Our starting design is a nanobody whose three binding loops lie against a helical surface of EspC, a type VII ESX excreted virulence factor from Streptomyces sp. Ag109_O5-10.

The target sequence: MDMSSREIRMPLGEIVAVLQDLNEFVVSLDRLGSRQAAGTADEHTVVKFIADWDVARRLARARHVISVALDAQLSEEDNAEIDALCDQGHFYGTDGATSPSTDQSG

The starting nanobody: QVQLQESGGGLEQPGGSLRLSCATSGVIFEIDIVGWYRQAPGKQRELVATFDDFGPTKYADFVEGRFTISRDNAKNTVYLQMNGLRPEDTAVYYCHARIWLEGSIRAFHYWGQGTQVTVSS

Numbering runs sequentially along each chain, with no antibody scheme. Every structure and binding outcome here is a computational estimate, and none has been measured.

The binder's CDR1 and CDR2 gather around target His64: Asp32 and Asp52 hydrogen-bond to it, while Ile33 and Phe54 rest against it. Nearby, binder Glu30 pairs with target Arg63. CDR3 extends from target Ser67 toward the acidic Asp71, Glu76 and Asp83, which it meets with Arg98 and Arg106.

Grafting Asp52Tyr and Gly103Leu onto the starting design greatly loosens its predicted grip. In CDR2, Asp52 had a hydrogen bond to target His64; in CDR3, Gly103 only grazed target Phe91. The variant cannot be placed reliably. Either larger side chain might crowd the interface, and we keep the starting design as the running best.

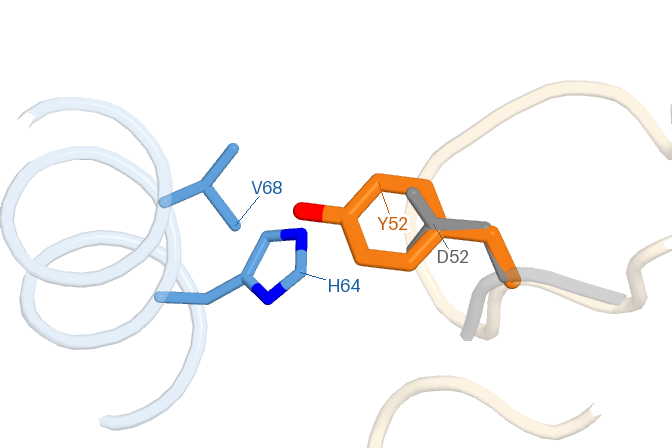
Asp52Tyr, laid onto the earlier pose near target His64 and Val68, with the old side chain gray, the new one orange and target residues blue. Each close-up shows one of several predicted models, with close polar atoms joined by dashes; the description keeps to bonds found in a majority of the models.

Ala107His, in CDR3, leaves the binder a weaker one in the prediction. Alanine merely brushed target Ser67, whereas histidine hydrogen-bonds to Ser67 and Asp71. But binder Ile105 loses its packing with target Asp83, and Arg106 leaves target Glu76 and Asn79, pairing with Asp87. The new bonds seem to come at the neighbours' expense.

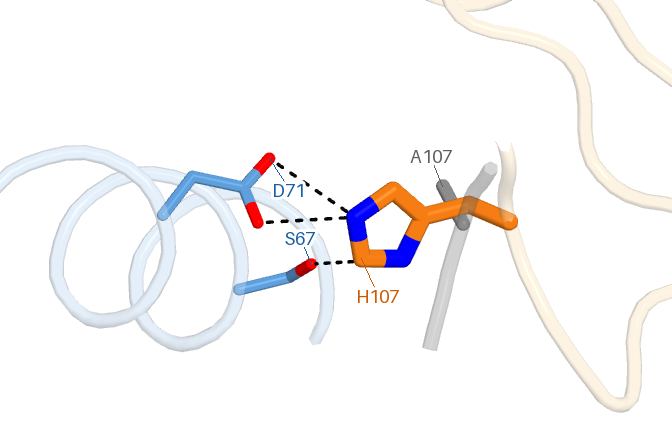
Ala107His beside target Ser67 and Asp71.

Compared with the running best, the binder carrying Phe29Leu shows a gain in predicted affinity. Neither side chain at this CDR1 position keeps steady contact with the target, though binder Ile105 gains a backbone hydrogen bond to target Asp83. The effect is presumably indirect, perhaps through how the loops settle. We carry Leu29 forward.

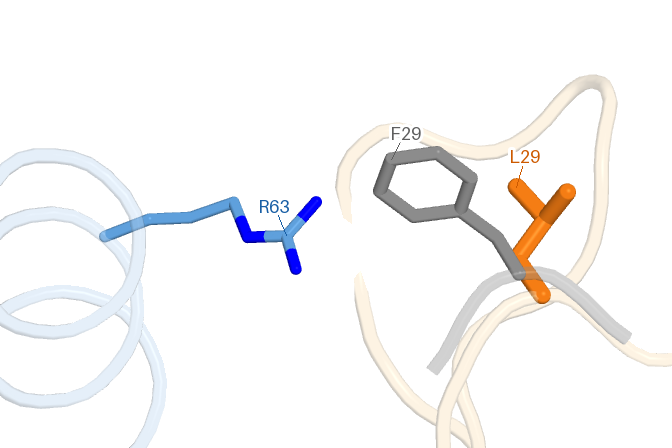
Phe29Leu, shown with target Arg63.

For Gly103Asn with Ser104His, the computed verdict is an improved binder. Position 103 still only skims target Cys86. At 104, histidine retains serine's hydrogen bond to target Asp83 and also lays its ring against that residue, while binder Arg106 adds a salt bridge to target Asp71. A ring that both bonds and packs plausibly suits this spot, but the edits share the credit. Both join the running best.

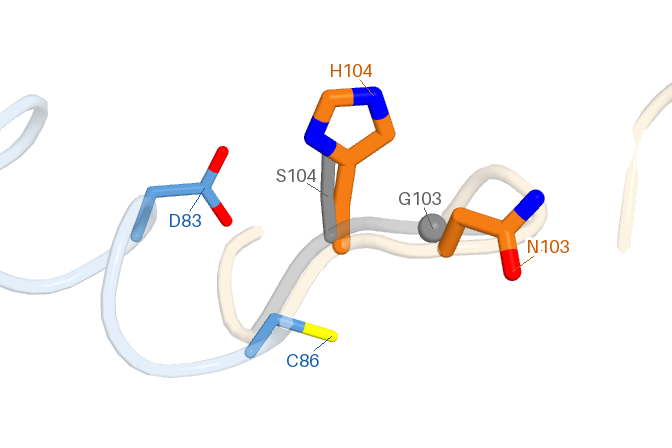
Ser104His and Gly103Asn near target Asp83 and Cys86.

Adding Ile33Tyr and Ile105Tyr to the running best sharply loosens its modelled grip. Ile33 lay against target His64, and Ile105 nestled among target Ile82, Asp83 and Cys86. With both tyrosines, no dependable binding arrangement emerges. The rings may be too bulky, though we cannot say which is responsible.

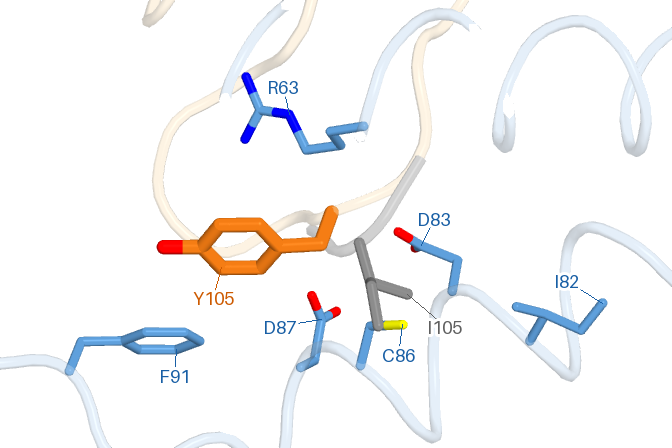
Ile105Tyr among target Arg63, Ile82, Asp83, Cys86, Asp87 and Phe91.

Ile33Thr with Ile99Ala leaves us with a weaker predicted binder. The smaller, more polar threonine hardly reaches target His64, and binder Arg106 loses its salt bridge to target Asp71. Position 99, in CDR3, has no lasting target contact either way. Thinner packing at His64 is a reasonable explanation, but alanine could also remove support from within the loop.

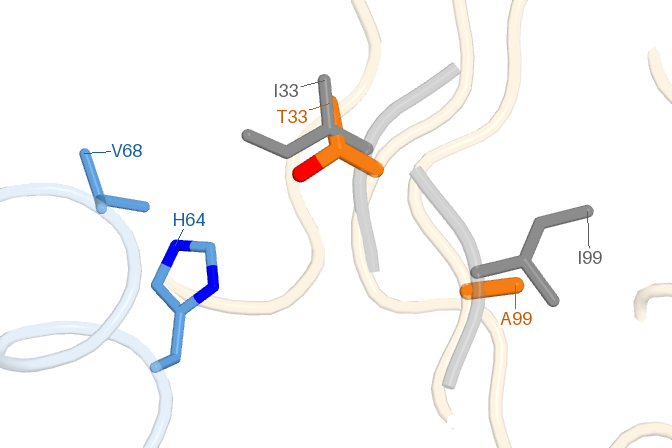
Ile33Thr and Ile99Ala, with target His64 and Val68.

Against the running best, the binder carrying Asp52Gly and Phe54Leu shows a large loss of predicted affinity. Asp52 bonded to target His64, and Phe54 spread across target Arg57, Ala60, Arg61 and His64. The new complex is too uncertain to read. Removing a hydrogen-bonding group and a flat ring together probably leaves CDR2 too little to hold with.

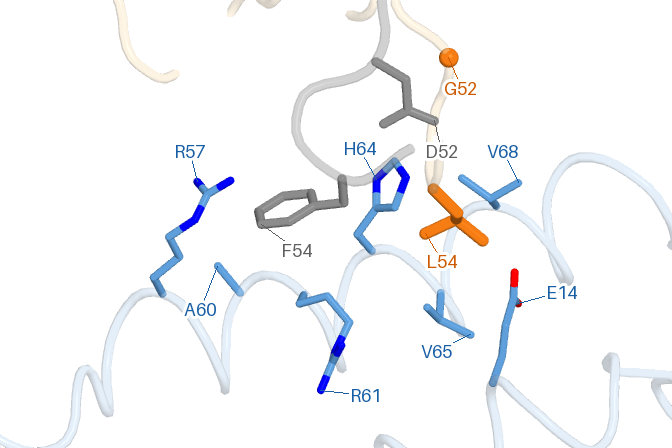
Phe54Leu and Asp52Gly, laid onto the earlier pose with target Glu14, Arg57, Ala60, Arg61, His64, Val65 and Val68.

For Asp32Tyr, the computed verdict is a severely impaired binder. The CDR1 aspartate both touched target His64 and hydrogen-bonded to it, and with tyrosine the binder finds no convincing position. This edit stands alone, so we can infer that a short carboxylate suits the edge of that histidine much better than a large, neutral ring.

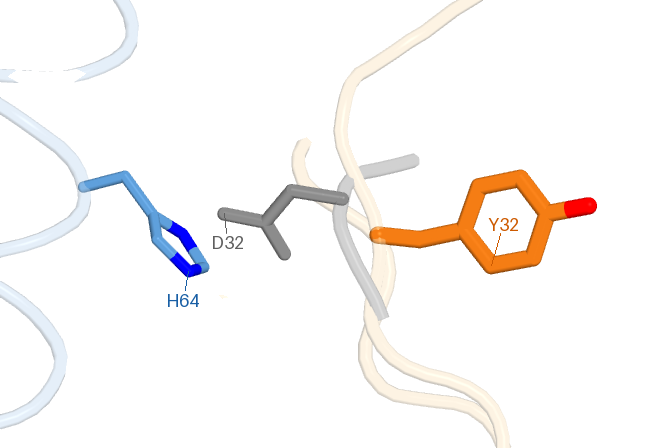
Asp32Tyr beside target His64.

Putting Asp52Ser and Ile105Arg into the running best greatly weakens its predicted hold, and there is no trustworthy structure to inspect. Serine may be too short to reproduce aspartate's bond to target His64. Arginine, despite target Asp83 nearby, brings a long, charged chain to where isoleucine fitted against Ile82 and Cys86. Either edit could account for the loss.

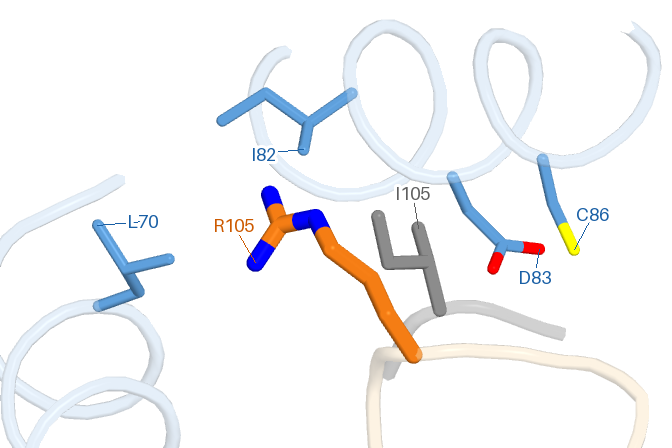
Ile105Arg, laid onto the earlier pose with target Leu70, Ile82, Asp83 and Cys86.

His104Asn makes for a much weaker binder in the prediction. Histidine bonded to and rested on target Asp83, while asparagine keeps no consistent target contact. Binder Arg106 gains a salt bridge to Asp83, but Arg98 loses its packing with target Ser67 and Val68 and its bond to the Ser67 backbone. Polarity alone appears insufficient at 104, and the disturbance spreads along CDR3.

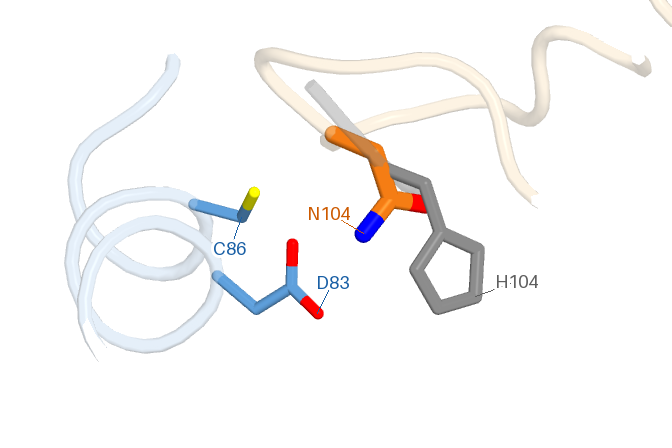
His104Asn near target Asp83 and Cys86.

Relative to the running best, the binder carrying Arg106Lys and Phe108Trp shows a loss of predicted affinity. Lysine keeps the salt bridge to target Asp71, gives up the one to Glu76 and hydrogen-bonds to Asn79. Where phenylalanine scarcely met target Asp83, tryptophan bonds to it and covers Asn79 and Ala80 too. So the interface looks richer yet fares worse, and the contacts do not settle why.

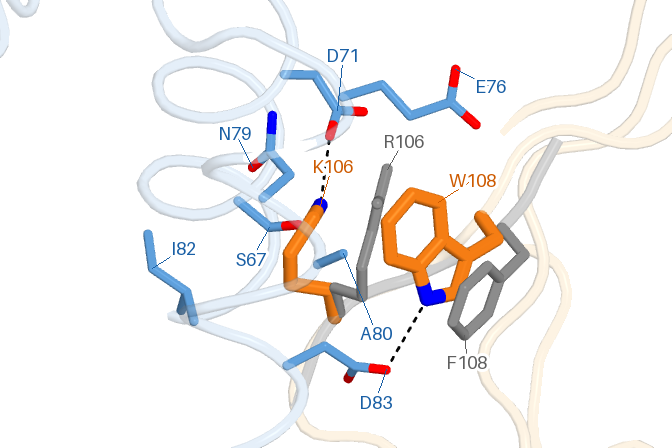
Arg106Lys and Phe108Trp with target Ser67, Asp71, Glu76, Asn79, Ala80, Ile82 and Asp83.

For Phe54Tyr with Arg106Ile, the computed verdict is a roughly equivalent binder. Tyrosine covers the same target residues as phenylalanine. Isoleucine forfeits the salt bridges to target Asp71 and Glu76, but preserves the packing with Asn79 and Asp83 and the backbone bond to Asp83. That fit may matter more than the charge, unless tyrosine is offsetting a loss. The running best stays as it is.

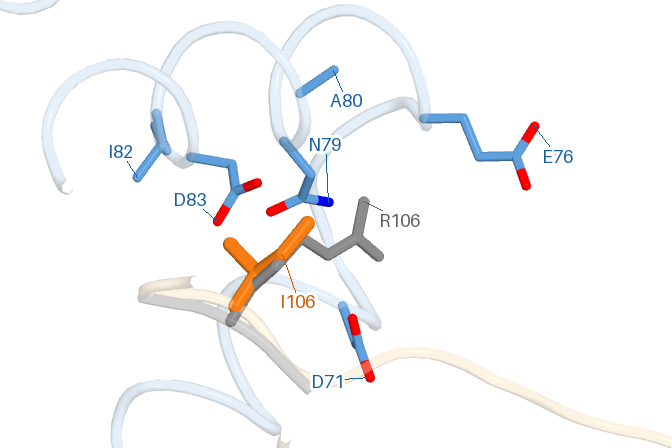
Arg106Ile with target Asp71, Glu76, Asn79, Ala80, Ile82 and Asp83.

Grafting Arg106Asn onto the running best loosens its predicted grip. Asparagine abandons arginine's partners, target Asp71, Glu76, Asn79 and Asp83, and bonds to Ser67. Binder Arg98 meanwhile loses its packing with Ser67 and Val68 and its bond to the Ser67 backbone. Set beside isoleucine, this suggests that staying against Asn79 and Asp83 is useful, although the lysine variant shows it is no guarantee.

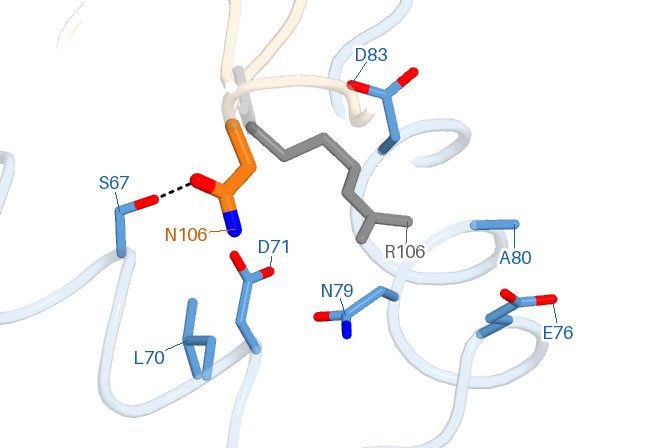
Arg106Asn with target Ser67, Leu70, Asp71, Glu76, Asn79, Ala80 and Asp83.

Arg98Asn leaves the binder far weaker in the model, with no credible placement on the target. Arginine bonded to both the side chain and backbone of target Ser67, lay along Ser67 and Val68, and formed a salt bridge with Asp71. Asparagine is shorter and uncharged, and presumably cannot span those partners.

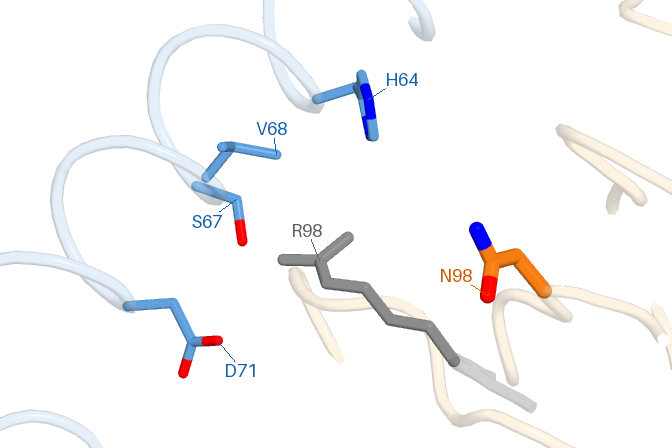
Arg98Asn with target His64, Ser67, Val68 and Asp71.

Next to the running best, the binder carrying Ile33Glu shows a drop in predicted affinity. Isoleucine sat against target His64, and glutamate makes no stable contact. Binder Arg98 picks up a bond to His64 but sheds its Ser67 backbone bond and its packing with Ser67 and Val68. Although aspartates serve this histidine nearby, position 33 seems to call for a compact, nonpolar side chain.

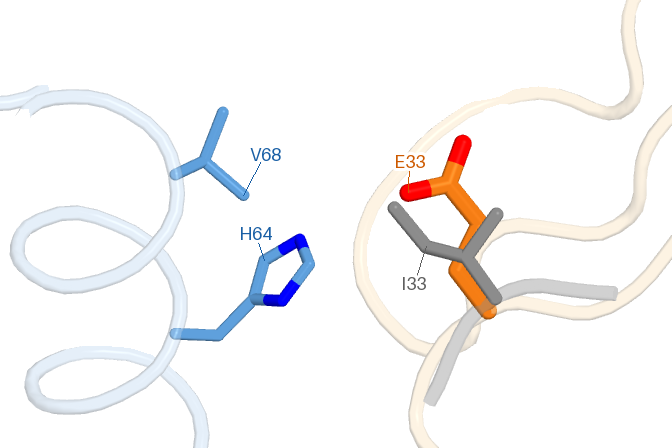
Ile33Glu near target His64 and Val68.

For Phe54Leu with Phe108Leu, the computed verdict is a greatly impaired binder, with no reliable bound structure. Phe54 covered the target patch from Arg57 to His64, while Phe108 only glanced off Asp83. Both variants containing Leu54 fare very poorly, which points toward a need for the ring, but neither tests that edit alone.

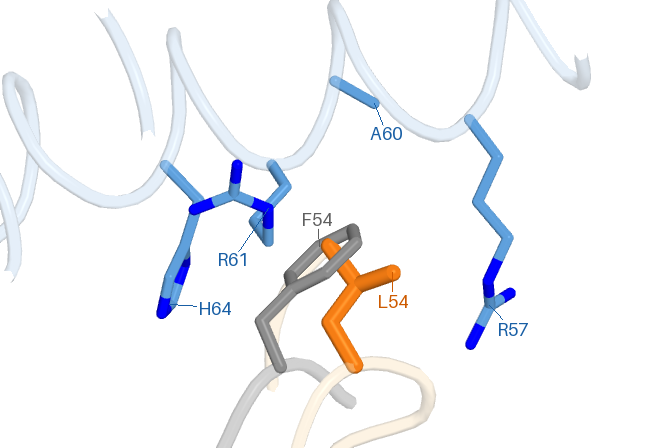
Phe54Leu with target Arg57, Ala60, Arg61 and His64.

Introducing His104Trp into the running best loosens its predicted grip. Tryptophan leans on target Asp83 and Cys86 but lacks histidine's hydrogen bond. Binder Arg106 gains a salt bridge to Asp83, yet Ile105 loses its packing and backbone bond there, and Arg98 slips off target Val68. The larger ring appears to unsettle its neighbours.

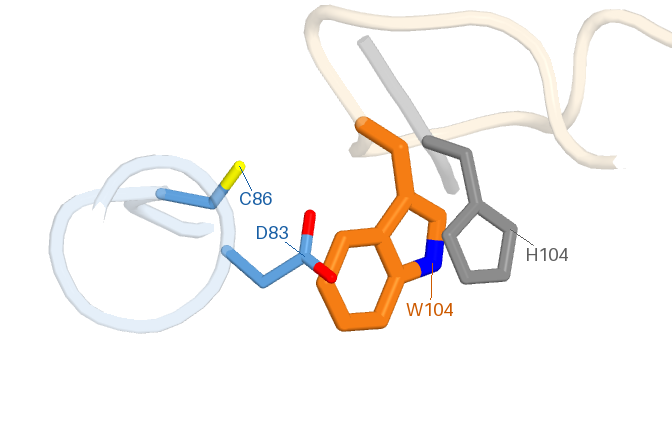
His104Trp beside target Asp83 and Cys86.

The best design overall therefore carries Phe29Leu, Gly103Asn and Ser104His. It is predicted to bind far better than the start, with a confidently modelled interface.

Its sequence: QVQLQESGGGLEQPGGSLRLSCATSGVILEIDIVGWYRQAPGKQRELVATFDDFGPTKYADFVEGRFTISRDNAKNTVYLQMNGLRPEDTAVYYCHARIWLENHIRAFHYWGQGTQVTVSS

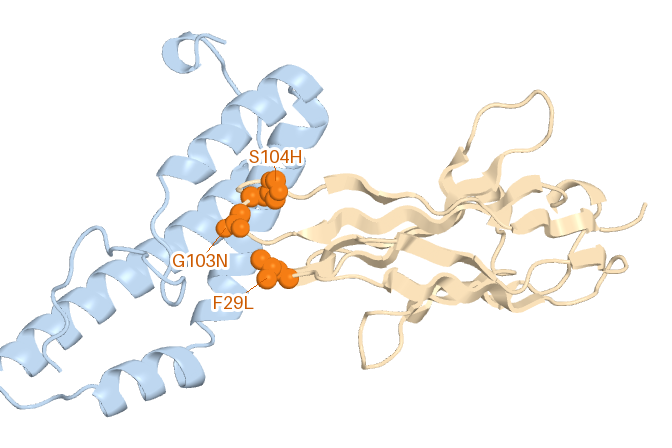
The whole final complex, with the target pale blue, the binder pale orange and side chains that differ from the start as orange spheres.

So what does this target want? Around its His64, the predictions favor a short acidic side chain at binder position 32 and a compact hydrophobic one at 33. They also favor keeping Asp52 and an aromatic ring at 54, though those were only changed alongside other edits. At target Ser67, Val68 and Asp71, they favor the reach and charge of binder Arg98. Binder Glu30, Asp53, Trp100 and His109 also contact the target but remain untested.

Around target Asp83, the predictions favor histidine at binder position 104, which both bonds and packs, with Asn103 and Ile105 retained beside it. Position 106 appears to need a side chain that rests against target Asn79 and Asp83, and its charge may be optional. Away from the contacts, leucine is preferred to phenylalanine at 29. The things to avoid are bulky replacements beside target His64, shortening binder Arg98, and edits that win new contacts while pulling the rest of CDR3 off its partners.